Designing a minibinder against a bacterial PC4 domain protein

This site posed the problem of covering exposed aliphatic and aromatic side chains while accommodating the polar and charged groups around them. It spanned a helix, neighbouring strands and flanking loops of a bacterial transcriptional coactivator p15 (PC4) C-terminal domain-containing protein.

Target sequence: MITARVEILKEVFYPFKENGYTLCFQYCTYCFSNNTQQNGYRFIWRRPDGTLQAARGQARIPSVSVLLELVAKALQEGWGANINELSFEDAEEIETET

Starting binder, 86 residues: SEEKRREALILYINAFLIVIKAYEDDEDEEAEEARELAKNIETMPLDELFDAFDRLLALMYRKGFGFEDEEEDKKRFRSVFEALSQ

The two are predicted to dock like this:
């Protein structure tokens, strides 16, 4: 199993009043345990207390409409075309810090 | 501008790919379709990027991520997209 330290560069939010959780769409730098780095996007849940919920890969999204809204928010904040270096490899093999 | 429109479509496509990849199973033909649709997104003409977006959105619905009308989601995207092009 490869592990990574993750630095969050940009983030947008979709909060859910029902349970106080927030789905985040982030642009990040991943610093892998094999001494390589990649920049890329992820979805991750944030708990009501503000801490990130650990995931074995990418967070589960509730719907396409939420995904579309998060990307629209990112565009409104001027994200532009960032380089997405994350490979199509199985992200579930990457364990990230919370 | 056309460059801003491309940047927006590429970001949407990347977001779709993240989700499709995260739920990929063995011999997942939808995941292979998604990779092929997004093969050259940095160099695709704008009309091909629109087509890729539409097909990936439909794929998201087929994989069970859609709870609303697919055509309504397309209309909402196009409204947002036109606002960003100003």

All structures and binding changes described here were computed predictions, not experimental observations.

The binder's first helix lay across the target's helix and strands, with further contacts from helix 3, helix 4 and the loop between them. Each design was made from the best one so far, called the template, and compared with it. Mutations always refer to the binder.

The first design combined A22G/E68M. A22, in helix 1, had rested against target Q58, and loop residue E68 had hydrogen-bonded to target S65. The modelled interface was essentially unchanged, and the template was kept. Both replacements only grazed their partners, suggesting that neither original contact was essential.

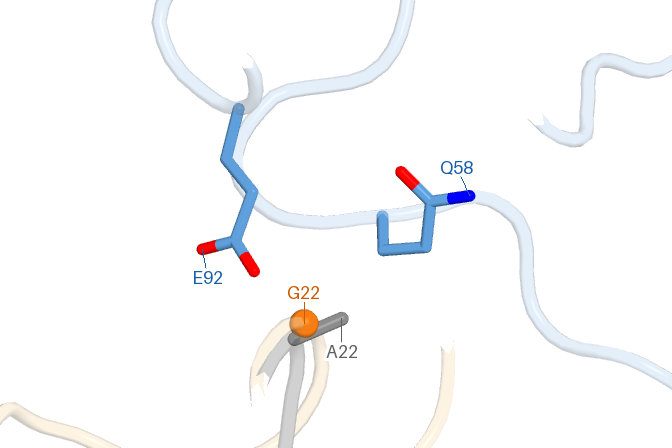
A22G is shown near target Q58 and E92, with the old side chain gray, the new one orange and target residues blue. Here and below, any dashes link polar atoms that lie close in one sampled model; only those that persist from model to model count as bonds in the text.

L17A/K21D/F65D altered two helix 1 residues lying against target F88, with K21 also bonding to its backbone, and a loop phenylalanine that met target I61 and made a backbone hydrogen bond with V64. The modelled interface deteriorated. A17 and D21 still reached F88, but D21 lost the hydrogen bond and sat near target E92, while D65 disengaged. Charge repulsion and a loosened loop were both plausible causes.

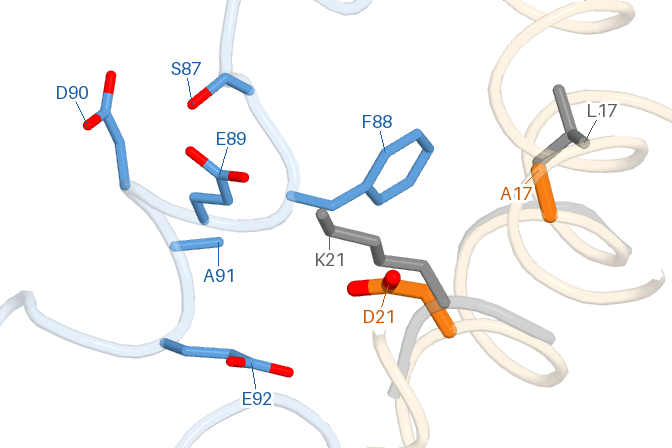
K21D and L17A are shown beside the target stretch from S87 to E92.

In K21Q/E68S, the original lysine had touched target F88 and E89, and the glutamate had bonded to target S65. The modelled interface held steady. S68 preserved that hydrogen bond, whereas Q21 made no lasting contact, so the lysine's interactions appeared dispensable here.

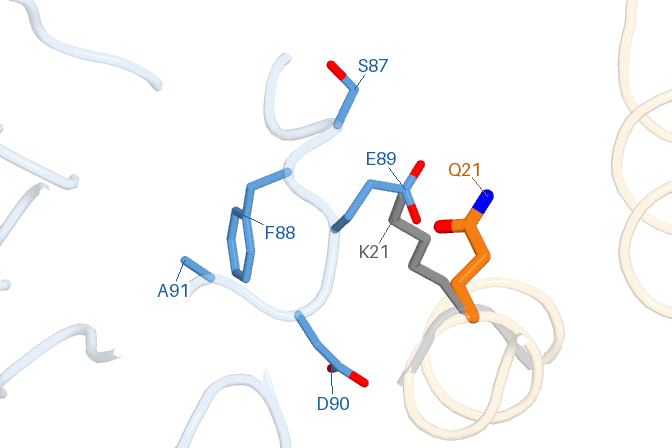
K21Q is shown with target F88, E89 and their neighbours.

E7V/I18V/Y61F changed helix 1 where E7 met target G80 and A81 and where I18 met Y41, F43 and Q58, along with a helix 3 tyrosine against target V64. There was no appreciable change in the modelled interface. V7 kept its partners and V18 stayed on the strand, while F61 left V64 and binder F65 lost its backbone bond. Valine seemed sufficient at both helix 1 positions.

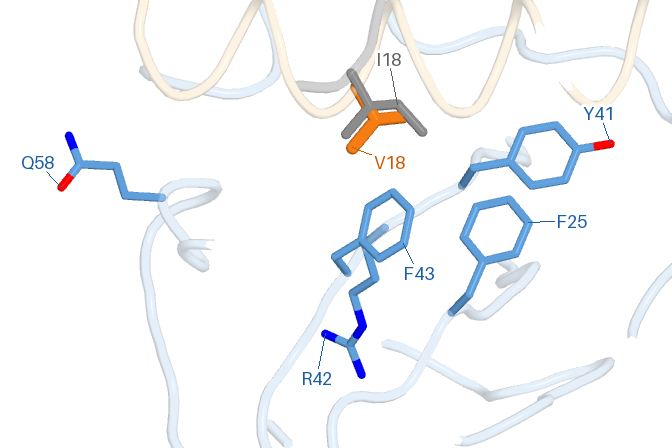
I18V is shown among target F25, Y41, R42, F43 and Q58.

A8G/R35I removed a helix 1 methyl group from beside target L75 and replaced a helix 2 arginine that had no stable partner. The modelled interface stayed much the same. G8 only brushed L75 and I35 remained unengaged, implying that the methyl contributed little.

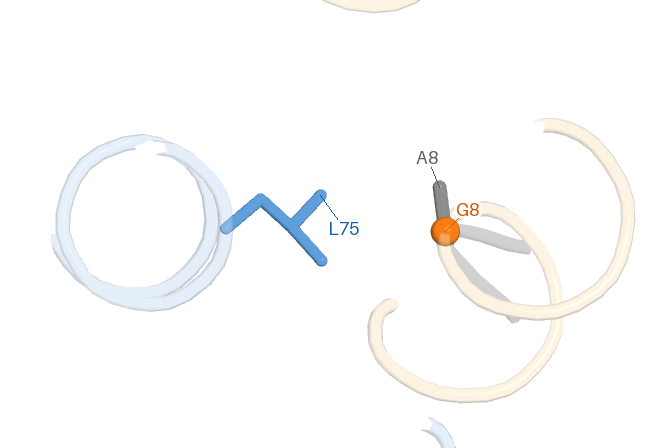
A8G is shown next to target L75.

A8E/E68R/L84A replaced A8 and helix 4 residue L84, both against target L75, and the glutamate bonded to target S65. The modelled interface deteriorated sharply. The binder could not be placed reliably, leaving no contacts to interpret. Putting a charge beside L75 while removing its leucine cover may have been costly, although no mutation was tested alone.

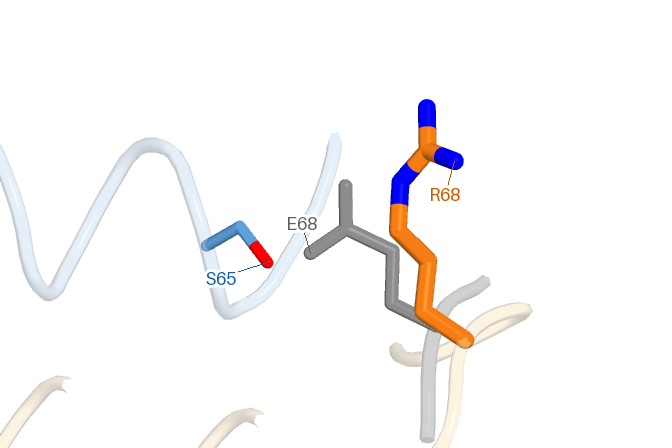
E68R is shown near target S65, with the variant superimposed on the template's pose.

Next came N14E/F65Y. In helix 1, N14 had touched target N84, while F65 had engaged target I61 and the V64 backbone. The modelled interface improved, and this design became the template. Y65 kept the backbone bond, E14 had no settled partner, and binder Y23 gained a hydrogen bond to the target's Q58 backbone and contact with A59. A small repositioning may have helped, but the mutated residues' own contacts did not explain the gain.

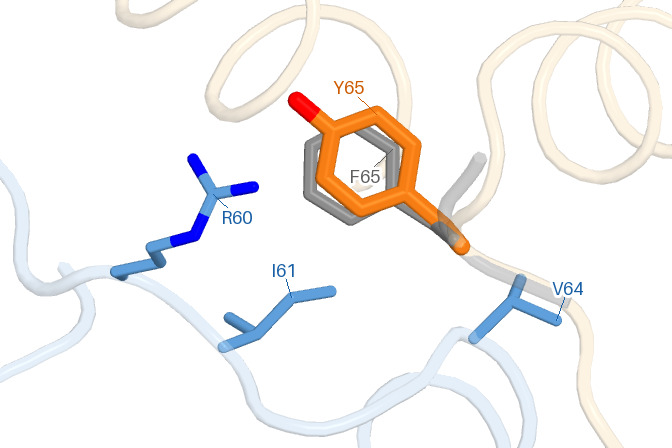
F65Y is shown with target R60, I61 and V64.

L11V/E14S/E42D shortened a helix 1 leucine nestled among target F25, Y41, V71, L75 and W79, the unengaged E14, and a helix 2 glutamate touching target I83. The modelled interface neither improved nor deteriorated. V11 exchanged W79 for target A81, S14 reached Y41, and D42 largely withdrew. A smaller hydrophobic residue apparently still served at position 11.

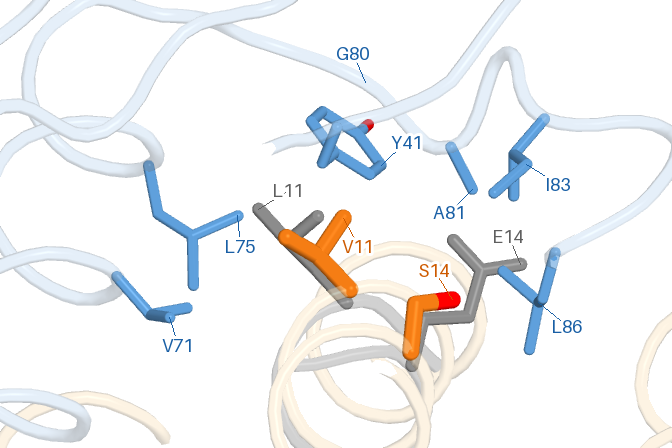
L11V and E14S are shown with target residues including Y41, V71, L75 and A81.

I18V/E42D/A83K involved the isoleucine on target Y41, F43 and Q58, the glutamate on target I83, and a helix 4 alanine outside the interface. The result was an improved modelled interface, and all three mutations entered the template. V18 retained its partners, while D42 and K83 had none. Binder E14, V19 and Y65 gained contacts with target Y41, F43 and I61, respectively. Closer seating was a possible reason, but I18V and E42D had each appeared in neutral designs, so no single mutation could be credited.

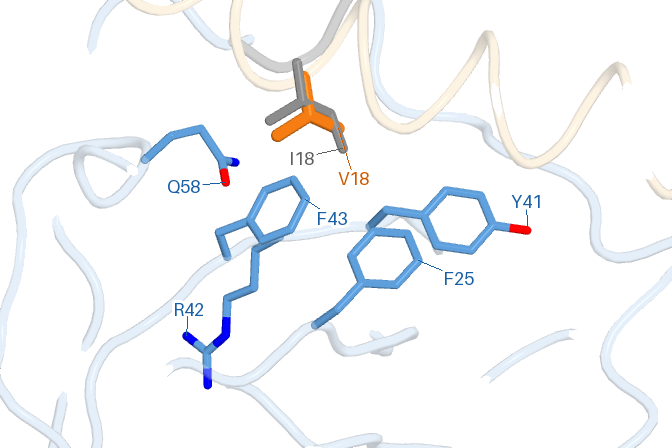
I18V is shown against target Y41, F43 and Q58, with F25 and R42 nearby.

Y12F/F16M/L17I fell entirely within helix 1. Y12 had lain on target L68, V71 and L75, F16 on V64 and L67, and L17 had skimmed F88. This time the modelled interface deteriorated. F12 kept its partners and added target A72, but M16 lost V64 and I17 made no regular contact. Losing the broad ring at position 16 was one likely cost.

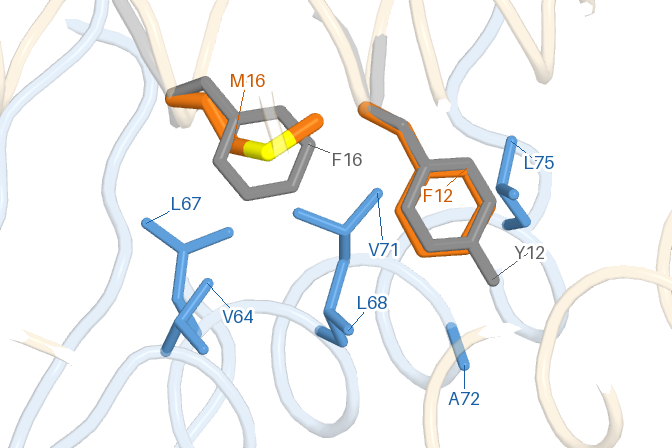
Y12F and F16M are shown along the target helix from V64 to L75.

E7N/K39R/V80I affected the glutamate on target G80 and A81, a free helix 2 lysine, and a helix 4 valine on target A72. The modelled interface remained comparable. N7 kept only A81, R39 stayed clear, and I80 made marginal contact with A72, suggesting some tolerance at these edges.

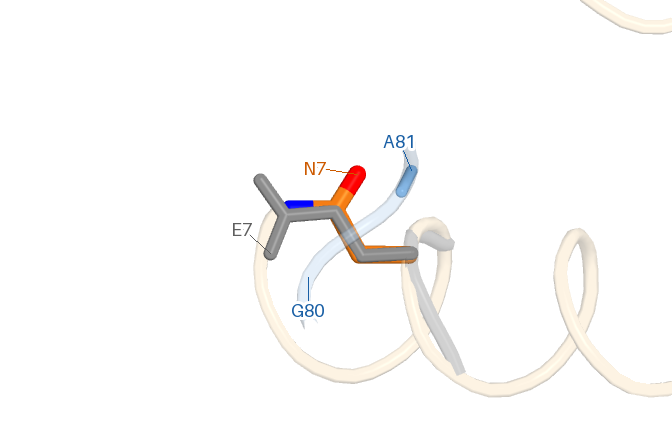
E7N is shown beside target G80 and A81.

In K39R/E68R/L84V, only the leucine had been in steady contact, with target A72, L75 and Q76. No real change in the modelled interface followed. V84 retained L75 and Q76, R68 grazed target S65, and binder R76 formed a salt bridge with target E69. The tolerance of E68R here pointed toward A8E or L84A as the earlier liability, although the template differed.

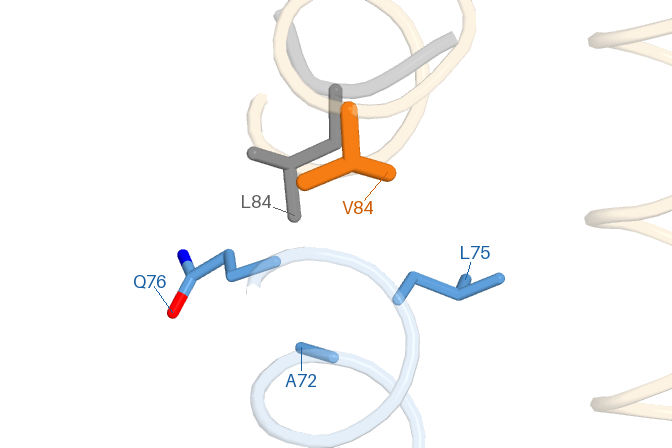
L84V is shown with target A72, L75 and Q76.

V18N/Y23W/Y65V replaced the valine on target Y41, F43 and Q58, a helix 1 tyrosine on target R60, and the loop tyrosine at target I61 and V64. The modelled interface deteriorated severely. N18 hydrogen-bonded to the Y41 and F43 backbones, W23 lost R60, and V65 touched target I61, S63 and V64 without the backbone bond. The new hydrogen bonds may not have repaid the cost of stripping water from an amide, though the other losses could have mattered as much.

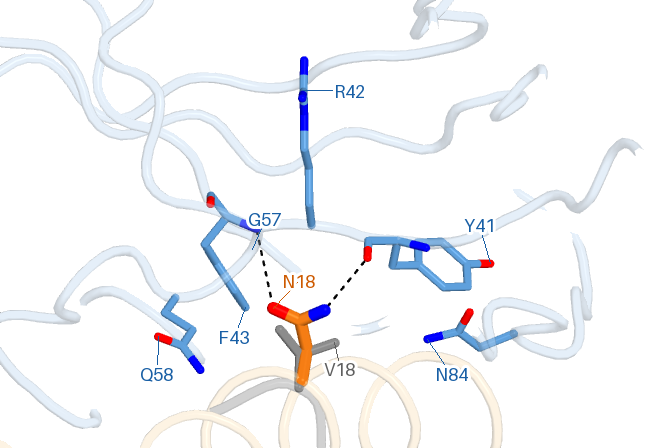
V18N is shown with target residues including Y41, R42, F43 and Q58.

R35Q/F53H changed an arginine that in this template touched target F88 and a helix 3 phenylalanine on target L68. The modelled interface deteriorated. Q35 lost F88 and H53 scarcely reached L68. The smaller, more polar histidine probably covered the leucine poorly, though its effect was not isolated.

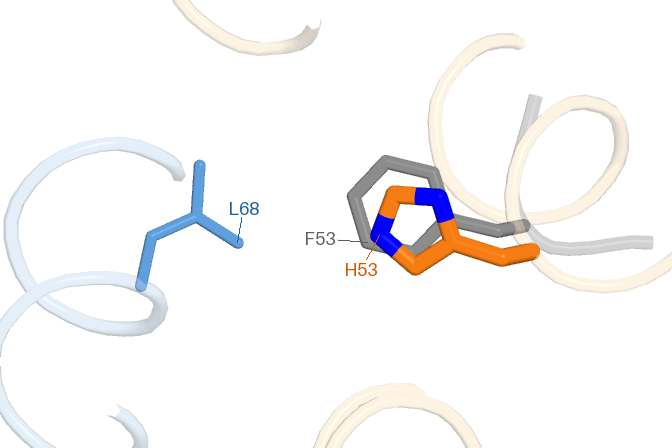
F53H is shown next to target L68.

Y65E/V80S exchanged the tyrosine at target I61 and V64 and the valine on target A72 for polar residues. A large deterioration of the modelled interface resulted. E65 formed a salt bridge with target R60 but gave up I61 and the backbone bond, while S80 hardly met A72. The ion pair seemingly could not replace nonpolar contact and loop anchoring.

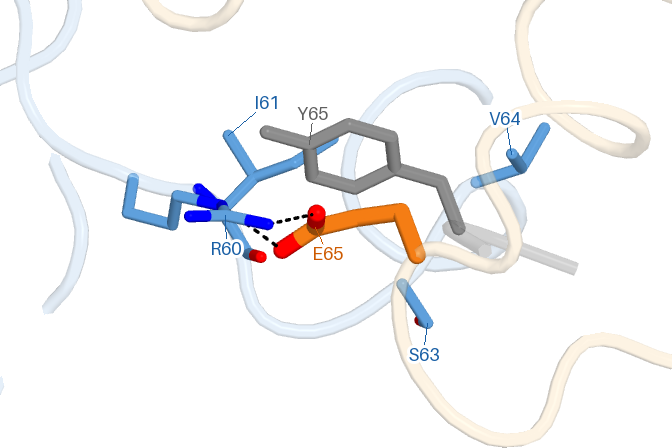
Y65E is shown with target R60, I61, S63 and V64.

Before L57K/D73A, the helix 3 leucine had leaned on target V64, and the helix 4 aspartate had bonded to target S65 and touched L68. With these mutations the modelled interface deteriorated. K57 only skimmed V64, and A73 met S65 without a hydrogen bond. Either the charge beside a nonpolar residue or the missing bond could have been responsible.

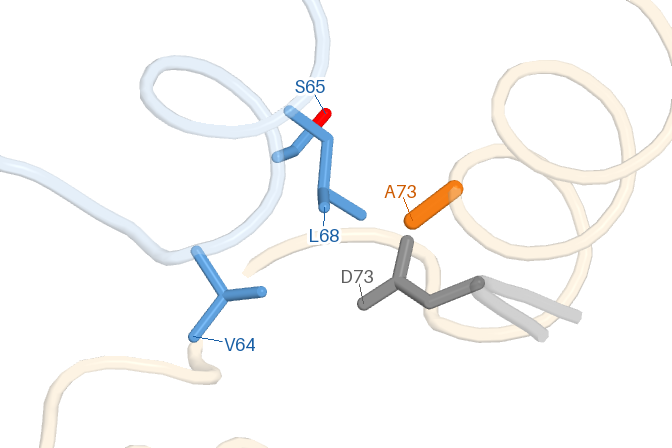
D73A is shown near target V64, S65 and L68.

Y12I/K21V replaced the tyrosine spanning target L68, V71 and L75 and the lysine bonded to the backbones of target S87 and F88. The modelled interface deteriorated greatly. I12 no longer reached L75, V21 touched target F88 and E92 without hydrogen bonds, and binder L11, F16 and F53 each lost hydrophobic contact. Since K21Q had been tolerated earlier, the missing ring seemed the likelier cause.

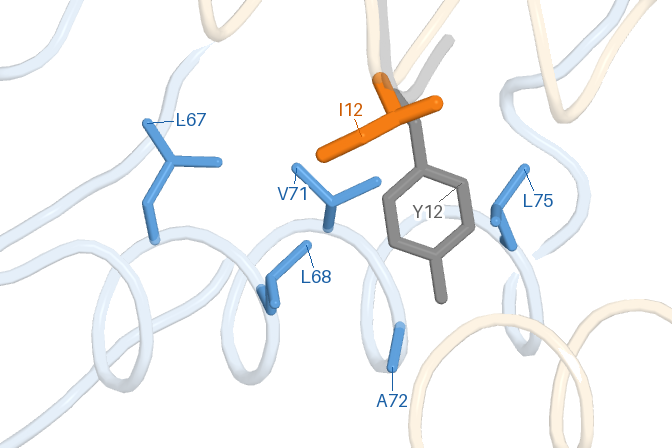
Y12I is shown against target L67, L68, V71, A72 and L75.

F16Y/L17E/R35Y altered the phenylalanine on target V64 and L67, the leucine grazing target F88, and the arginine resting on that same ring. The modelled interface deteriorated drastically, and no dependable binding arrangement emerged. Contacts therefore offered no explanation, although burying a hydroxyl or placing a carboxylate near the target's acidic stretch might have contributed.

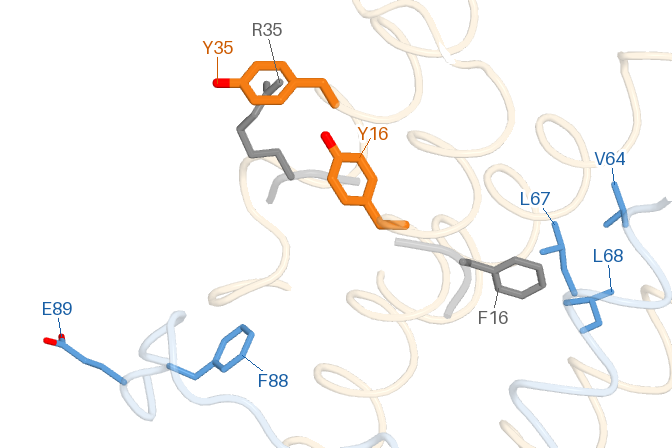
F16Y and R35Y are shown with target V64, L67, L68, F88 and E89.

The best design overall carried N14E/I18V/E42D/F65Y/A83K, and its confidently modelled interface improved on that of the starting binder.

Final sequence: SEEKRREALILYIEAFLVVIKAYEDDEDEEAEEARELAKNIDTMPLDELFDAFDRLLALMYRKGYGFEDEEEDKKRFRSVFEKLSQ

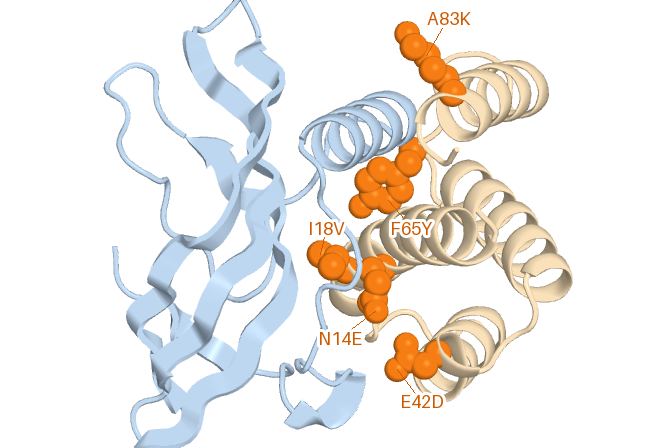
The final complex is shown with the target pale blue, the binder pale orange and the side chains that differ from the start as orange spheres.

The predictions favored a hydrophobic first helix, with binder L11, A15, V18 and V19 covering the target's aromatic strand residues, and binder Y12 and F16 spread along the target helix from V64 to L75. Leucine or valine served at position 11, and isoleucine or valine at 18. Around this core they favored nonpolar side chains at binder positions 53, 57, 80 and 84, an aromatic residue at 65 with its backbone bonded to target V64, and D73 bonded to target S65. Binder positions 7, 22 and 68 were more permissive.

Because mutations always came in groups, the things to avoid remained inferences. The predictions disfavored designs that altered the rings at binder positions 12 and 16, placed acids at 8, 17, 21 or 65, or put polar residues at 18, 53, 57 or 80, even when a new hydrogen bond or salt bridge appeared in exchange.